# Nanobody substitutions against a Sphingomonas response regulator

The target is a response regulator from Sphingomonas, or possibly one domain of it, and the binder is a 123-residue nanobody.

Target sequence: MCHALIIEDEPFIALGIQDLLEEQGVDTVDIAATEDEAVHSALSRQPDLITADVTLLDGNGPAAVGKIRDELGEIPVIYITGTPDRIPSLPRSSAILIKPFSAGLFRKTFAEAVEGEASGC

Starting nanobody: QVQLQESGGGLVQAGGSLRLSCAASGQISNLLAMGWFRQAPGKEREFVALIRRRDGSTYYADSVQGRFTISRDNAETTVYLQMNSLKPEDTAVYYCAALSRGPDSTTSFGPYWGQGTQVTVSS

Modelled complex:
């Protein structure tokens, strides 16, 4: 079973990411619109992969990911951004997709992200 | 490459109802979701409701939950927004939106937009 967490506060964007993840064989998805929701969701049901928008209305994706990793250890992350210069230094199991991106680039990025040992995908 | 045509806006008294329609045409085989946003004078455009094409699941802004219902026709190319218990603060231009991919695997995530339809709720 592959479970993903989408950290995104724009509903249409979150559903678009969900459709792309489902095409890659992700079995279940949670969507969080804020940093606090993301942390609570991850602690309630640990994700095998996180996709994170860099900027949220209430908080930011990298901060949410940092808190989640502090509690749960390394989880693969794909950052999705229109502003790539705002992403902190990337630990292992992190990737970046710059908007706009193709479904093909998403598929490749997903495949590379989940090749890690920590992934259930 | 997706064209959206809204209809159904108008003037209604508080407590009343309106039904908006939005028909999608063009390259609709790649539609992922359709929905509605609104923009009141002096405010930013805000999300109202959407319906996911794959399974018909729906999502609503907190401000309209329980009062508005999004639905679609059998062909899944027209969506409707049933707006009940309307309040003056629902006054806005309502925009249909469609999330779609491009014709091959080079898709951006941005929605396509309709031209908008005015909804005015008088007290």
């Amino acid at each position: 079973m592959c479970h993903a967490l989408i950290i995104e506060d724009e509903p249409f964007i979150a559903l678009g990411i969900q459709d792309l993840l489902e095409e890659q064989g992700v079995d279940t998805v949670d969507i969080a619109a804020t940093e606090d929701e993301a942390v609570h969701s991850a602690l309630s049901r640990q994700p095998d992969l996180i996709t994170a928008d860099v900027t949220l209305l209430d908080g930011n994706g990298p901060a949410a990911v940092g808190k989640i990793r502090d509690e749960l250890g390394e989880i693969p992350v794909i950052y999705i951004t229109g502003t790539p210069d705002r992403i902190p230094s990337l630990p292992r199991s992190s990737a970046i997709l710059i908007k706009p991106f193709s479904a093909g680039l998403f598929r490749k990025t997903f495949a590379e992200a989940v090749e890690g040992e920590a992934s259930g995908c | 490459q997706v064209q959206l045509q809204e209809s159904g806006g108008g003037l209604v008294q508080a407590g009343g109802s309106l039904r908006l329609s939005c028909a999608a045409s063009g390259q609709i085989s790649n539609l992922l979701a359709m929905g509605w946003f609104r923009q009141a004078p002096g405010k930013e455009r805000e999300f109202v409701a959407l319906i996911r094409r794959r399974d018909g699941s729906t999502y609503y802004a907190d401000s309209v939950q329980g009062r508005f219902t999004i639905s679609r026709d059998n062909a899944e190319t027209t969506v409707y927004l049933q707006m009940n218990s309307l309040k003056p603060e629902d006054t806005a231009v309502y925009y249909c939106a469609a999330l779609s991919r491009g014709p091959d695997s080079t898709t951006s995530f941005g929605p396509y937009w309709g031209q908008g339809t005015q909804v005015t709720v008088s007290s």

Residues are numbered sequentially along each chain, without an antibody numbering scheme. All structures and binding changes here are computed, not measured in the lab.

The starting design sits against a target helix running from about P11 to E23. At its hydrophobic end, target F12 meets binder F37 from the framework, L50 from CDR2, and A97, L99 and P111 from CDR3. Binder F47 and L50 rest against target P11, and binder F109 covers target G16 and L20.

The other end is acidic. Binder L32 in CDR1 lies against target D19, while binder R52, R54 and R101 form salt bridges with the target's D19, E22 and E23 cluster. Nearby, the backbone of binder S105 hydrogen-bonds to that of target A103.

Each round alters the reference, the leading design at that point, and is compared with it.

## Round 1: R54L, R101E, S105A, P111F

My guess from the prediction is that R54L, R101E, S105A and P111F together weaken binding greatly. The variant cannot be placed reliably on the target, so its contacts are unknown.

In the reference, binder R54 pairs with target E22 and binder R101 with target E23. Leucine cannot form a salt bridge, and glutamate would bring like charges together. That is a plausible cause, but the changes at binder S105, beside target A103, and binder P111, beside target F12, may also contribute. The starting design remains the reference.

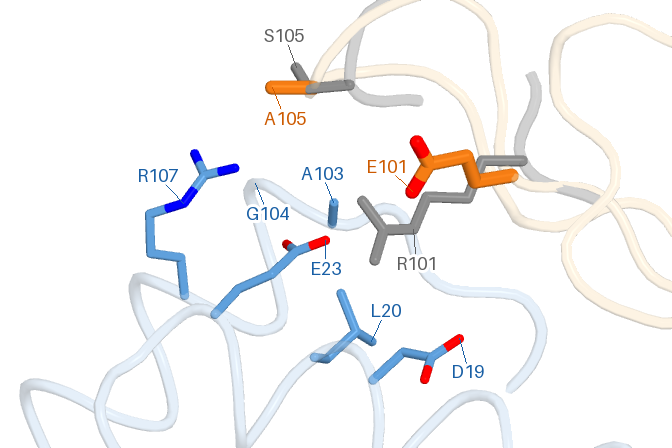
Binder S105A and R101E near target D19, E23 and A103, with old side chains in gray, new ones in orange and target residues in blue. In every panel, a dashed line is a polar contact in that particular model; the text counts only contacts that most of the models share.

## Round 2: R101W

R101W leaves the nanobody an equally good binder, as modelled. This CDR3 position gives up its salt bridge with target E23, and the tryptophan lies against target L20, F101 and S102. Binder F109 also reaches target I13, while binder R52 loses touch with target Q18.

The new ring contacts seem to compensate for the lost charge pair. The substitution is not kept.

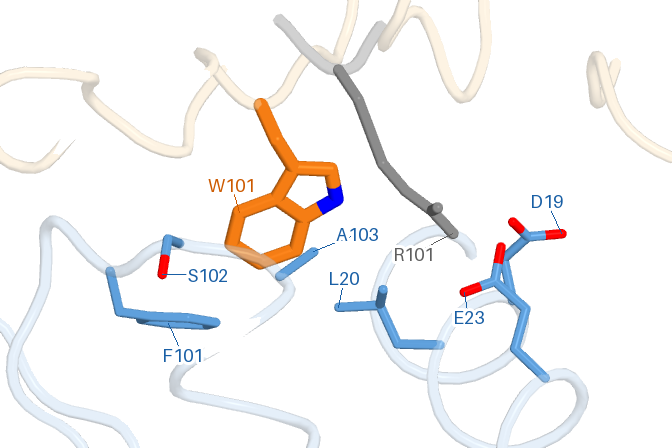
Binder R101W with target L20, E23, F101 and S102.

## Round 3: L99I

Next comes L99I, which makes no real difference to predicted binding. Leucine and isoleucine at this CDR3 position both rest against target F12. They share size and hydrophobicity, and the ring apparently accepts either branching pattern. The reference keeps L99.

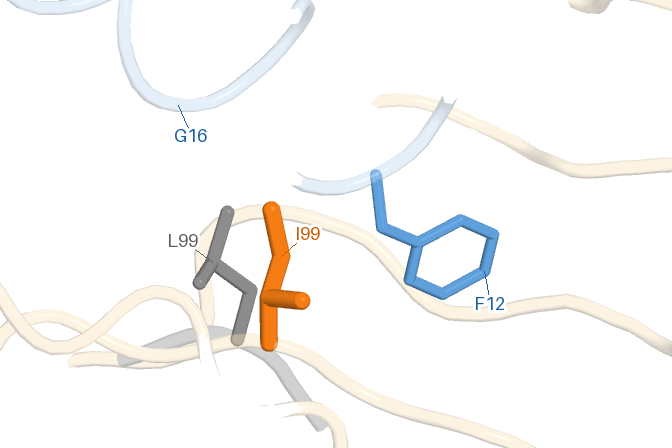
Binder L99I beside target F12 and G16.

## Round 4: S108I

Checked in silico, S108I looks like a wash. Binder S108 in CDR3 only grazes target P100, and isoleucine finds no consistent partner. With so little contact in this version of the loop, there is probably little to gain or lose. Serine stays.

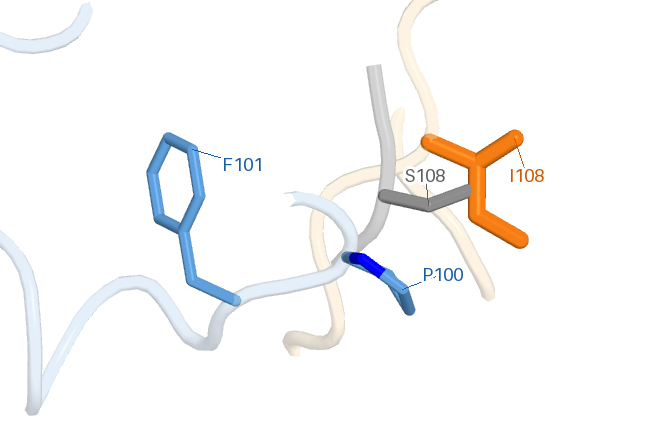
Binder S108I near target P100 and F101.

## Round 5: A98V

The computed outcome of A98V is no real change in binding. At the base of CDR3, alanine and valine both make only marginal contact with target F12, so the extra methyl groups appear to add nothing to the interface. The reference is unchanged.

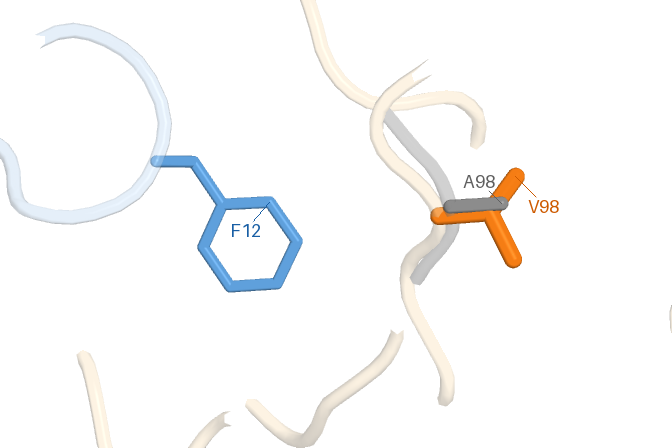
Binder A98V near target F12.

## Round 6: S105G

Going by the model, my guess is that S105G strengthens binding. The backbone hydrogen bond from this CDR3 residue to target A103 disappears, and glycine merely brushes target F101, S102 and A103. Elsewhere in the loop, binder F109 gains contact with target I13 and K99.

Glycine allows backbone angles that serine disfavors, so the benefit may come from the loop settling differently. The S105G variant becomes the reference.

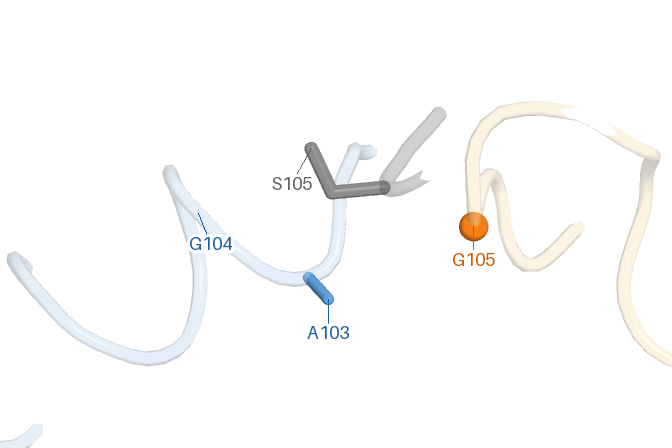
Binder S105G next to target A103 and G104.

## Round 7: R101W, G105P, T107K, P111Y

R101W, G105P, T107K and P111Y leave the nanobody a stronger predicted binder. All are in CDR3. Binder W101 exchanges the salt bridge to target E23 for contact with target L20 and A103. Binder Y111 reaches both target F12 and I13, where proline reached only F12. Binder P105, like the glycine, stays peripheral, skimming target S102.

Binder K107 loses the backbone hydrogen bond that threonine made with target F101, and binder S108 picks one up. Binder A33 and F47 close in on target F12 as binder A97 withdraws, and binder F109 lets go of target I17 and K99.

Broader aromatic coverage of the target is a reasonable explanation, but no single substitution can take the credit, and R101W alone was neutral in the starting design. All four go forward in the new reference.

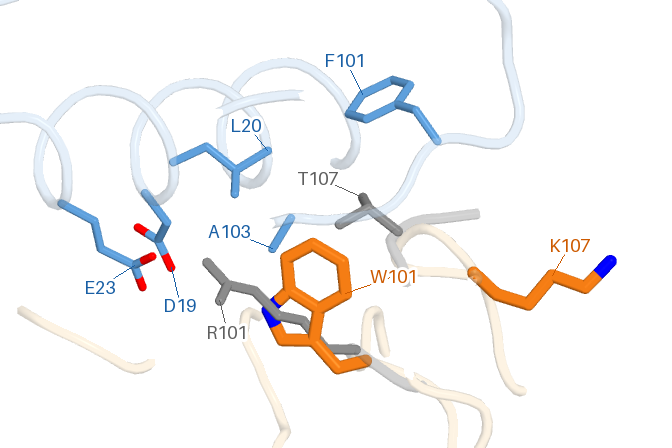
Binder R101W and T107K with target L20, E23, F101 and A103.

## Round 8: S108A

Let's talk about S108A, which is predicted to hurt binding. Alanine preserves both the close contact and the backbone-to-backbone hydrogen bond with target F101. What it lacks is the serine hydroxyl, which bonds to the backbone of that same residue.

That bond probably accounts for the loss. The position tolerated isoleucine in round 4, but it was hardly engaged then, so its value seems to depend on how CDR3 sits. The reference keeps S108.

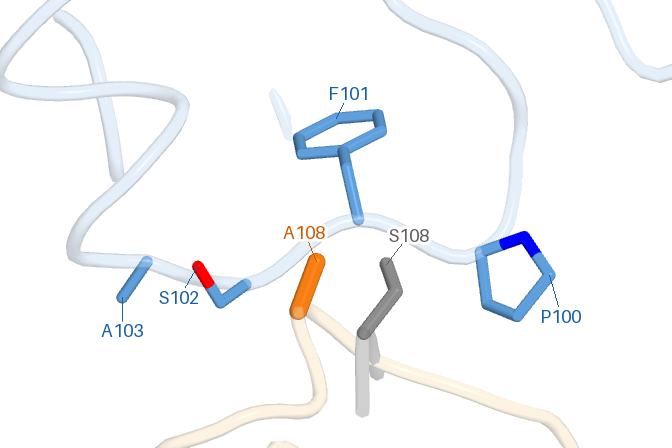
Binder S108A beside target P100, F101 and S102.

## Round 9: G35N, R52K, L99R, S108M

Checked in silico, the combination of G35N, R52K, L99R and S108M looks like a major downgrade. No dependable binding geometry emerges, so only the old contacts can guide interpretation.

Binder G35 and L99 lie by target F12, where a polar amide or a buried charge would be expected to fit poorly. Lysine keeps the charge of binder R52 but lacks the broad guanidinium group that bridges target D19 and E22. Methionine removes the binder S108 hydroxyl. Any of these could matter, and the set is dropped.

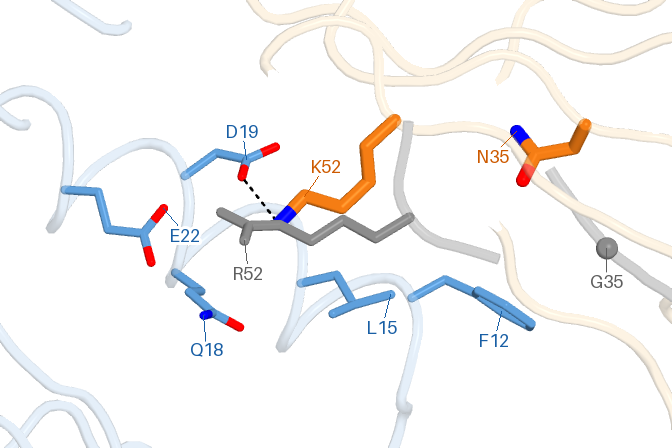
Binder R52K and G35N with target F12, L15, D19 and E22.

## Round 10: L32I

The predicted outcome of L32I is a large gain in binding. Leucine at this CDR1 position only skims target G16 and D19 in the reference, whereas isoleucine sits firmly against target L15 and G16. Binder R54 adds a salt bridge with target D19, and binder L99 extends to target I13. Binder S108 loses its backbone-to-backbone bond with target F101 but retains the hydroxyl bond.

Target G16 has no side chain and so leaves a shallow hollow on the helix. Isoleucine, branching close to its backbone, may fit there better while leaving D19 accessible to arginine. This variant becomes the reference.

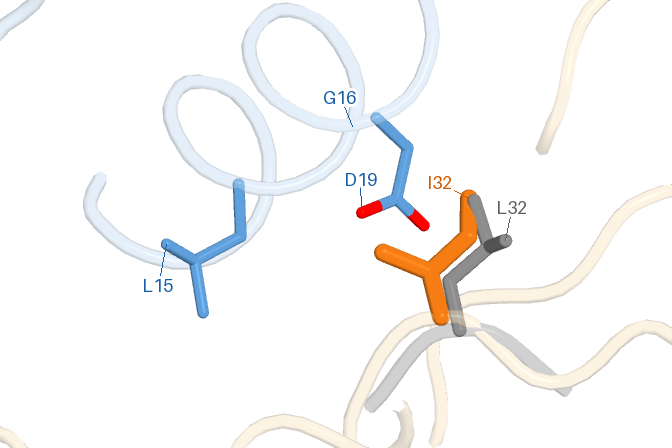
Binder L32I with target L15, G16 and D19.

## Round 11: L50V, R52E, Y59V, S108F

My guess, based on the computation, is that L50V, R52E, Y59V and S108F weaken binding severely. The model finds no convincing placement for this variant.

In CDR2, binder L50 covers target P11, F12 and L15, and binder Y59 also meets L15. Valine shortens the reach of both. R52E would set a negative charge against target D19 and E22, and S108F removes the hydroxyl bonded to target F101. Repulsion is a likely contributor, though the effects cannot be separated. None is carried forward.

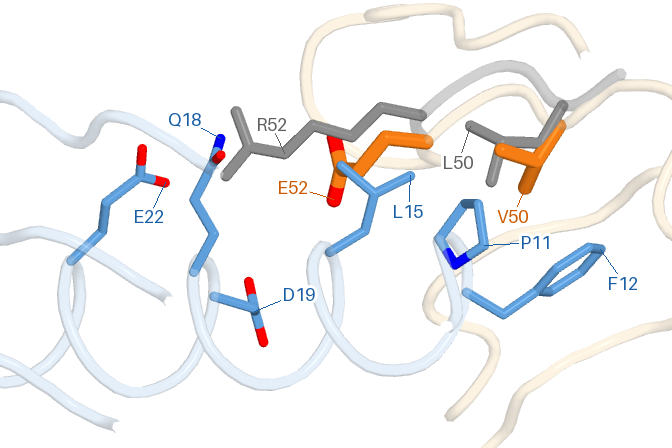
Binder R52E and L50V with target P11, F12, L15, D19 and E22.

## Round 12: M34N

M34N leaves the nanobody a weaker binder in the prediction. Both residues at this CDR1 position have only glancing contact with target F12. Farther away, binder S108 regains its backbone-to-backbone bond with target F101 and loses contact with target P100.

These contacts do not explain the loss well. This methionine usually points into a nanobody's core, so a polar replacement may unsettle the support for CDR1. M34 stays.

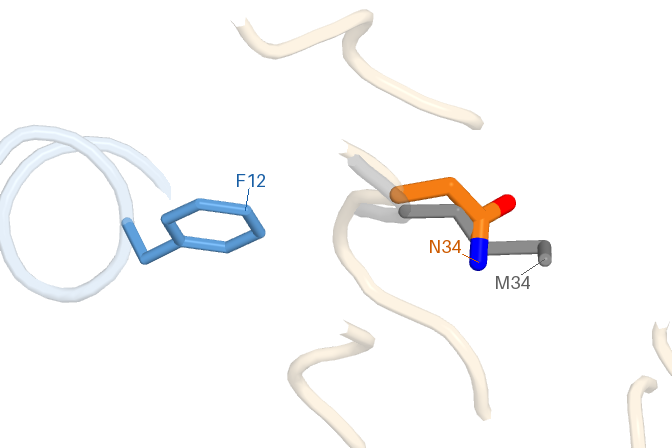
Binder M34N near target F12.

## Round 13: Y111G

Now consider Y111G, which is expected to hurt binding badly. The CDR3 tyrosine covers target F12 and I13, and glycine makes no lasting contact. Binder A97 moves up to target F12, but binder F47 loses it, and binder R54 loses its salt bridges with target D19 and E23.

The disruption reaches both ends of the helix, suggesting that the ring helps seat the whole nanobody. Added backbone flexibility could also play a part. The reference retains Y111.

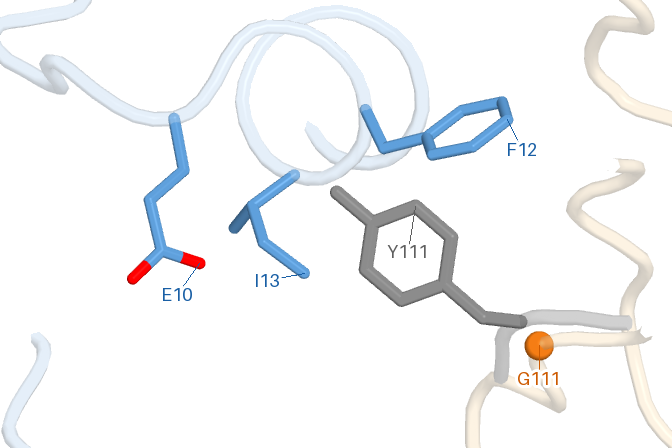
Binder Y111G with target E10, F12 and I13.

## Round 14: L50I

Checked in silico, L50I looks like a downgrade. Isoleucine at this CDR2 position touches the same target residues as leucine: P11, F12 and L15. The differences lie elsewhere. Binder R54 loses its salt bridge with target E23 and some contact with D19, and binder S108 loses its hydroxyl bond to target F101.

Binder W101 gains contact with target G16 and F101, and binder P105 gains a backbone hydrogen bond to target S102, apparently without making up the deficit. The altered branching may shift the nanobody a little on the helix. Leucine stays.

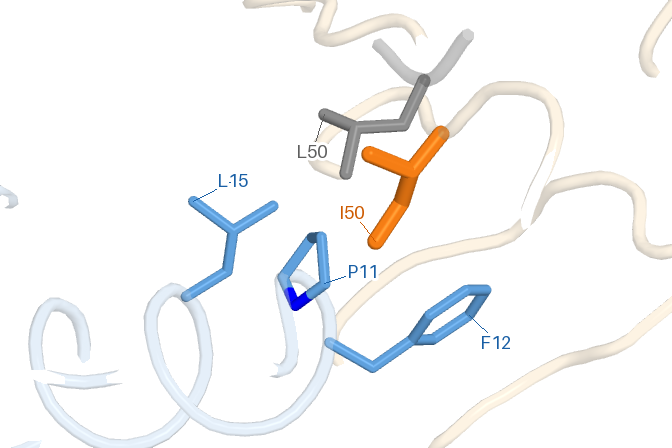
Binder L50I against target P11, F12 and L15.

## Round 15: P105L

The modelled outcome of P105L is a loss of binding. Proline just touches target S102, and leucine extends that faint contact to target A103 and G104 without settling against them. Meanwhile, binder W101 loses target S102.

Together with the glycine result, this suggests that binder position 105 matters more for shaping CDR3 than for side-chain contact. The reference keeps P105.

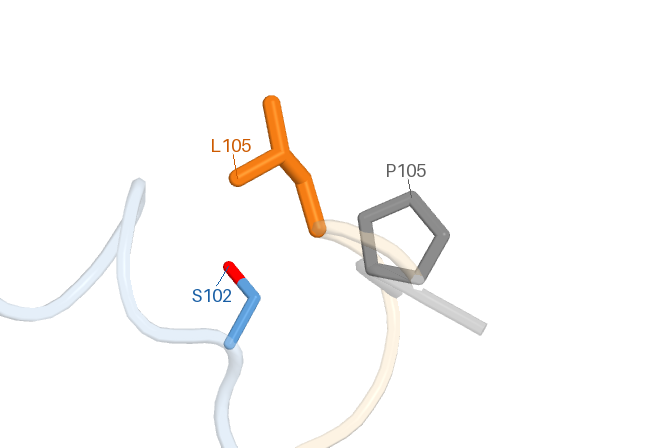
Binder P105L near target S102.

## Round 16: R54N, Y59S, W101I, P105Y

My guess from the model is that R54N, Y59S, W101I and P105Y weaken binding sharply. Binder N54 only brushes target D19 and E22, where arginine formed salt bridges with both and with E23. Binder S59 no longer reaches target L15, and binder I32 loses L15 as well.

Binder I101 keeps target L20 and adds G16, but gives up S102 and A103. Binder Y105 remains marginal at target S102. Binder F109 spreads onto target I17, L20 and F101. The lost charge pairs and thinner coverage of L15 are plausible causes, though neither is isolated. The reference is unchanged.

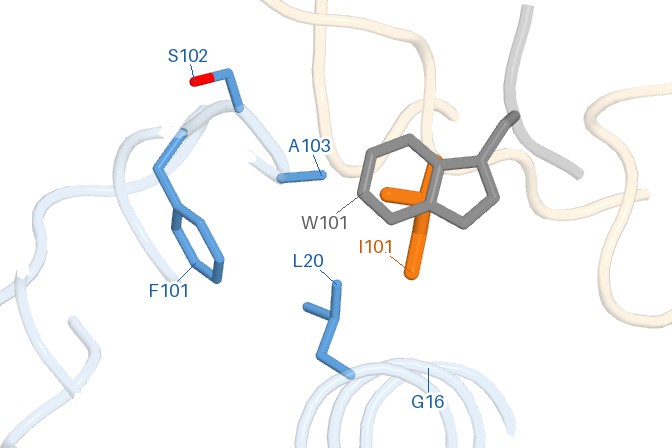
Binder W101I with target G16, L20, S102 and A103.

## Round 17: M34V, G35Y, R52Q, Y111M

M34V, G35Y, R52Q and Y111M leave the nanobody a far weaker predicted binder. Its position on the target is too uncertain to read contacts from.

Binder M34 and G35 border target F12, and a tyrosine in place of glycine could crowd that ring. Glutamine cannot reproduce the salt bridges from binder R52 to target D19 and E22, and methionine lacks the flat face that binder Y111 presents to target F12 and I13. The blame cannot be apportioned, and the set is discarded.

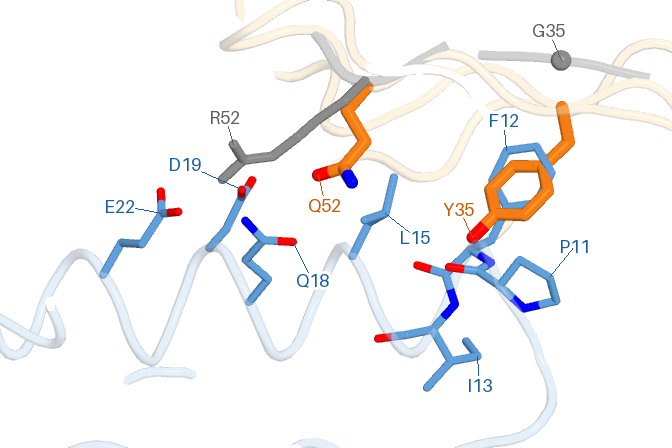
Binder R52Q and G35Y, with the variant overlaid on the earlier design's pose, near target F12, D19 and E22.

## Round 18: G35S

Let's look at G35S, which is predicted to hurt binding greatly. Serine, like glycine, has only faint contact with target F12, yet the surrounding fit changes. Binder A33 loses target F12, binder F47 loses target P11, and binder I32 shifts from target L15 toward D19.

The glycine probably leaves room for F12 to nestle into the nanobody, so even a small side chain gets in the way. The multiple-substitution variants containing asparagine or tyrosine here fit that reading, without proving it. G35 stays.

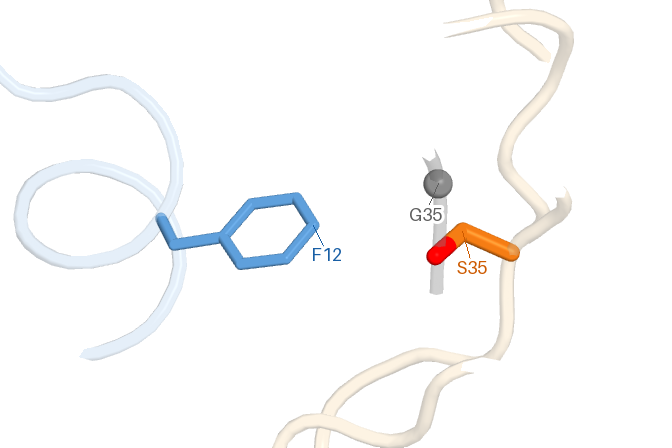
Binder G35S near target F12.

## The resulting design

The best design is the round 10 variant, carrying L32I, R101W, S105P, T107K and P111Y relative to the start. Its predicted binding is far better than that of the starting design, and its interface is modelled with confidence.

Final nanobody: QVQLQESGGGLVQAGGSLRLSCAASGQISNLIAMGWFRQAPGKEREFVALIRRRDGSTYYADSVQGRFTISRDNAETTVYLQMNSLKPEDTAVYYCAALSWGPDPTKSFGYYWGQGTQVTVSS

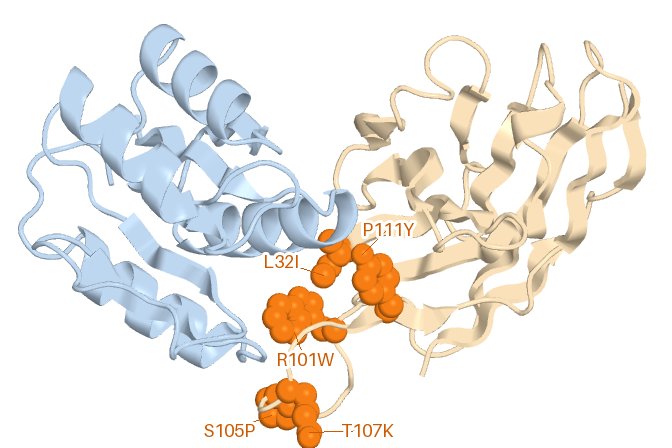
The whole final complex, with the target in pale blue, the binder in pale orange and side chains that differ from the start as orange spheres.

## What this target wants from a binder

The predictions favor a close hydrophobic enclosure for target F12 and its neighbors P11 and I13, built from binder A33, F37, F47, L50, L99 and Y111. Tyrosine is strongly preferred to glycine at binder position 111, while position 35 does best as glycine, since even serine is costly. Branching matters site by site: isoleucine is favored at binder position 32, against target L15 and G16, leucine at 50, and either served at 99 in the starting design.

At the acidic end, the models favor arginines at binder positions 52 and 54, facing target D19, E22 and E23. Every variant replacing either fared far worse, although always alongside other substitutions. Binder position 101 can trade its charge for a tryptophan against target L20.

Along target P100 to A103, the predictions favor the serine hydroxyl at binder position 108 once the loop is engaged, and a loop-shaping glycine or proline at 105. They argue against crowding target F12, making binder M34 polar, putting leucine at binder position 105 and, more tentatively, facing the target's acidic cluster with negative charge.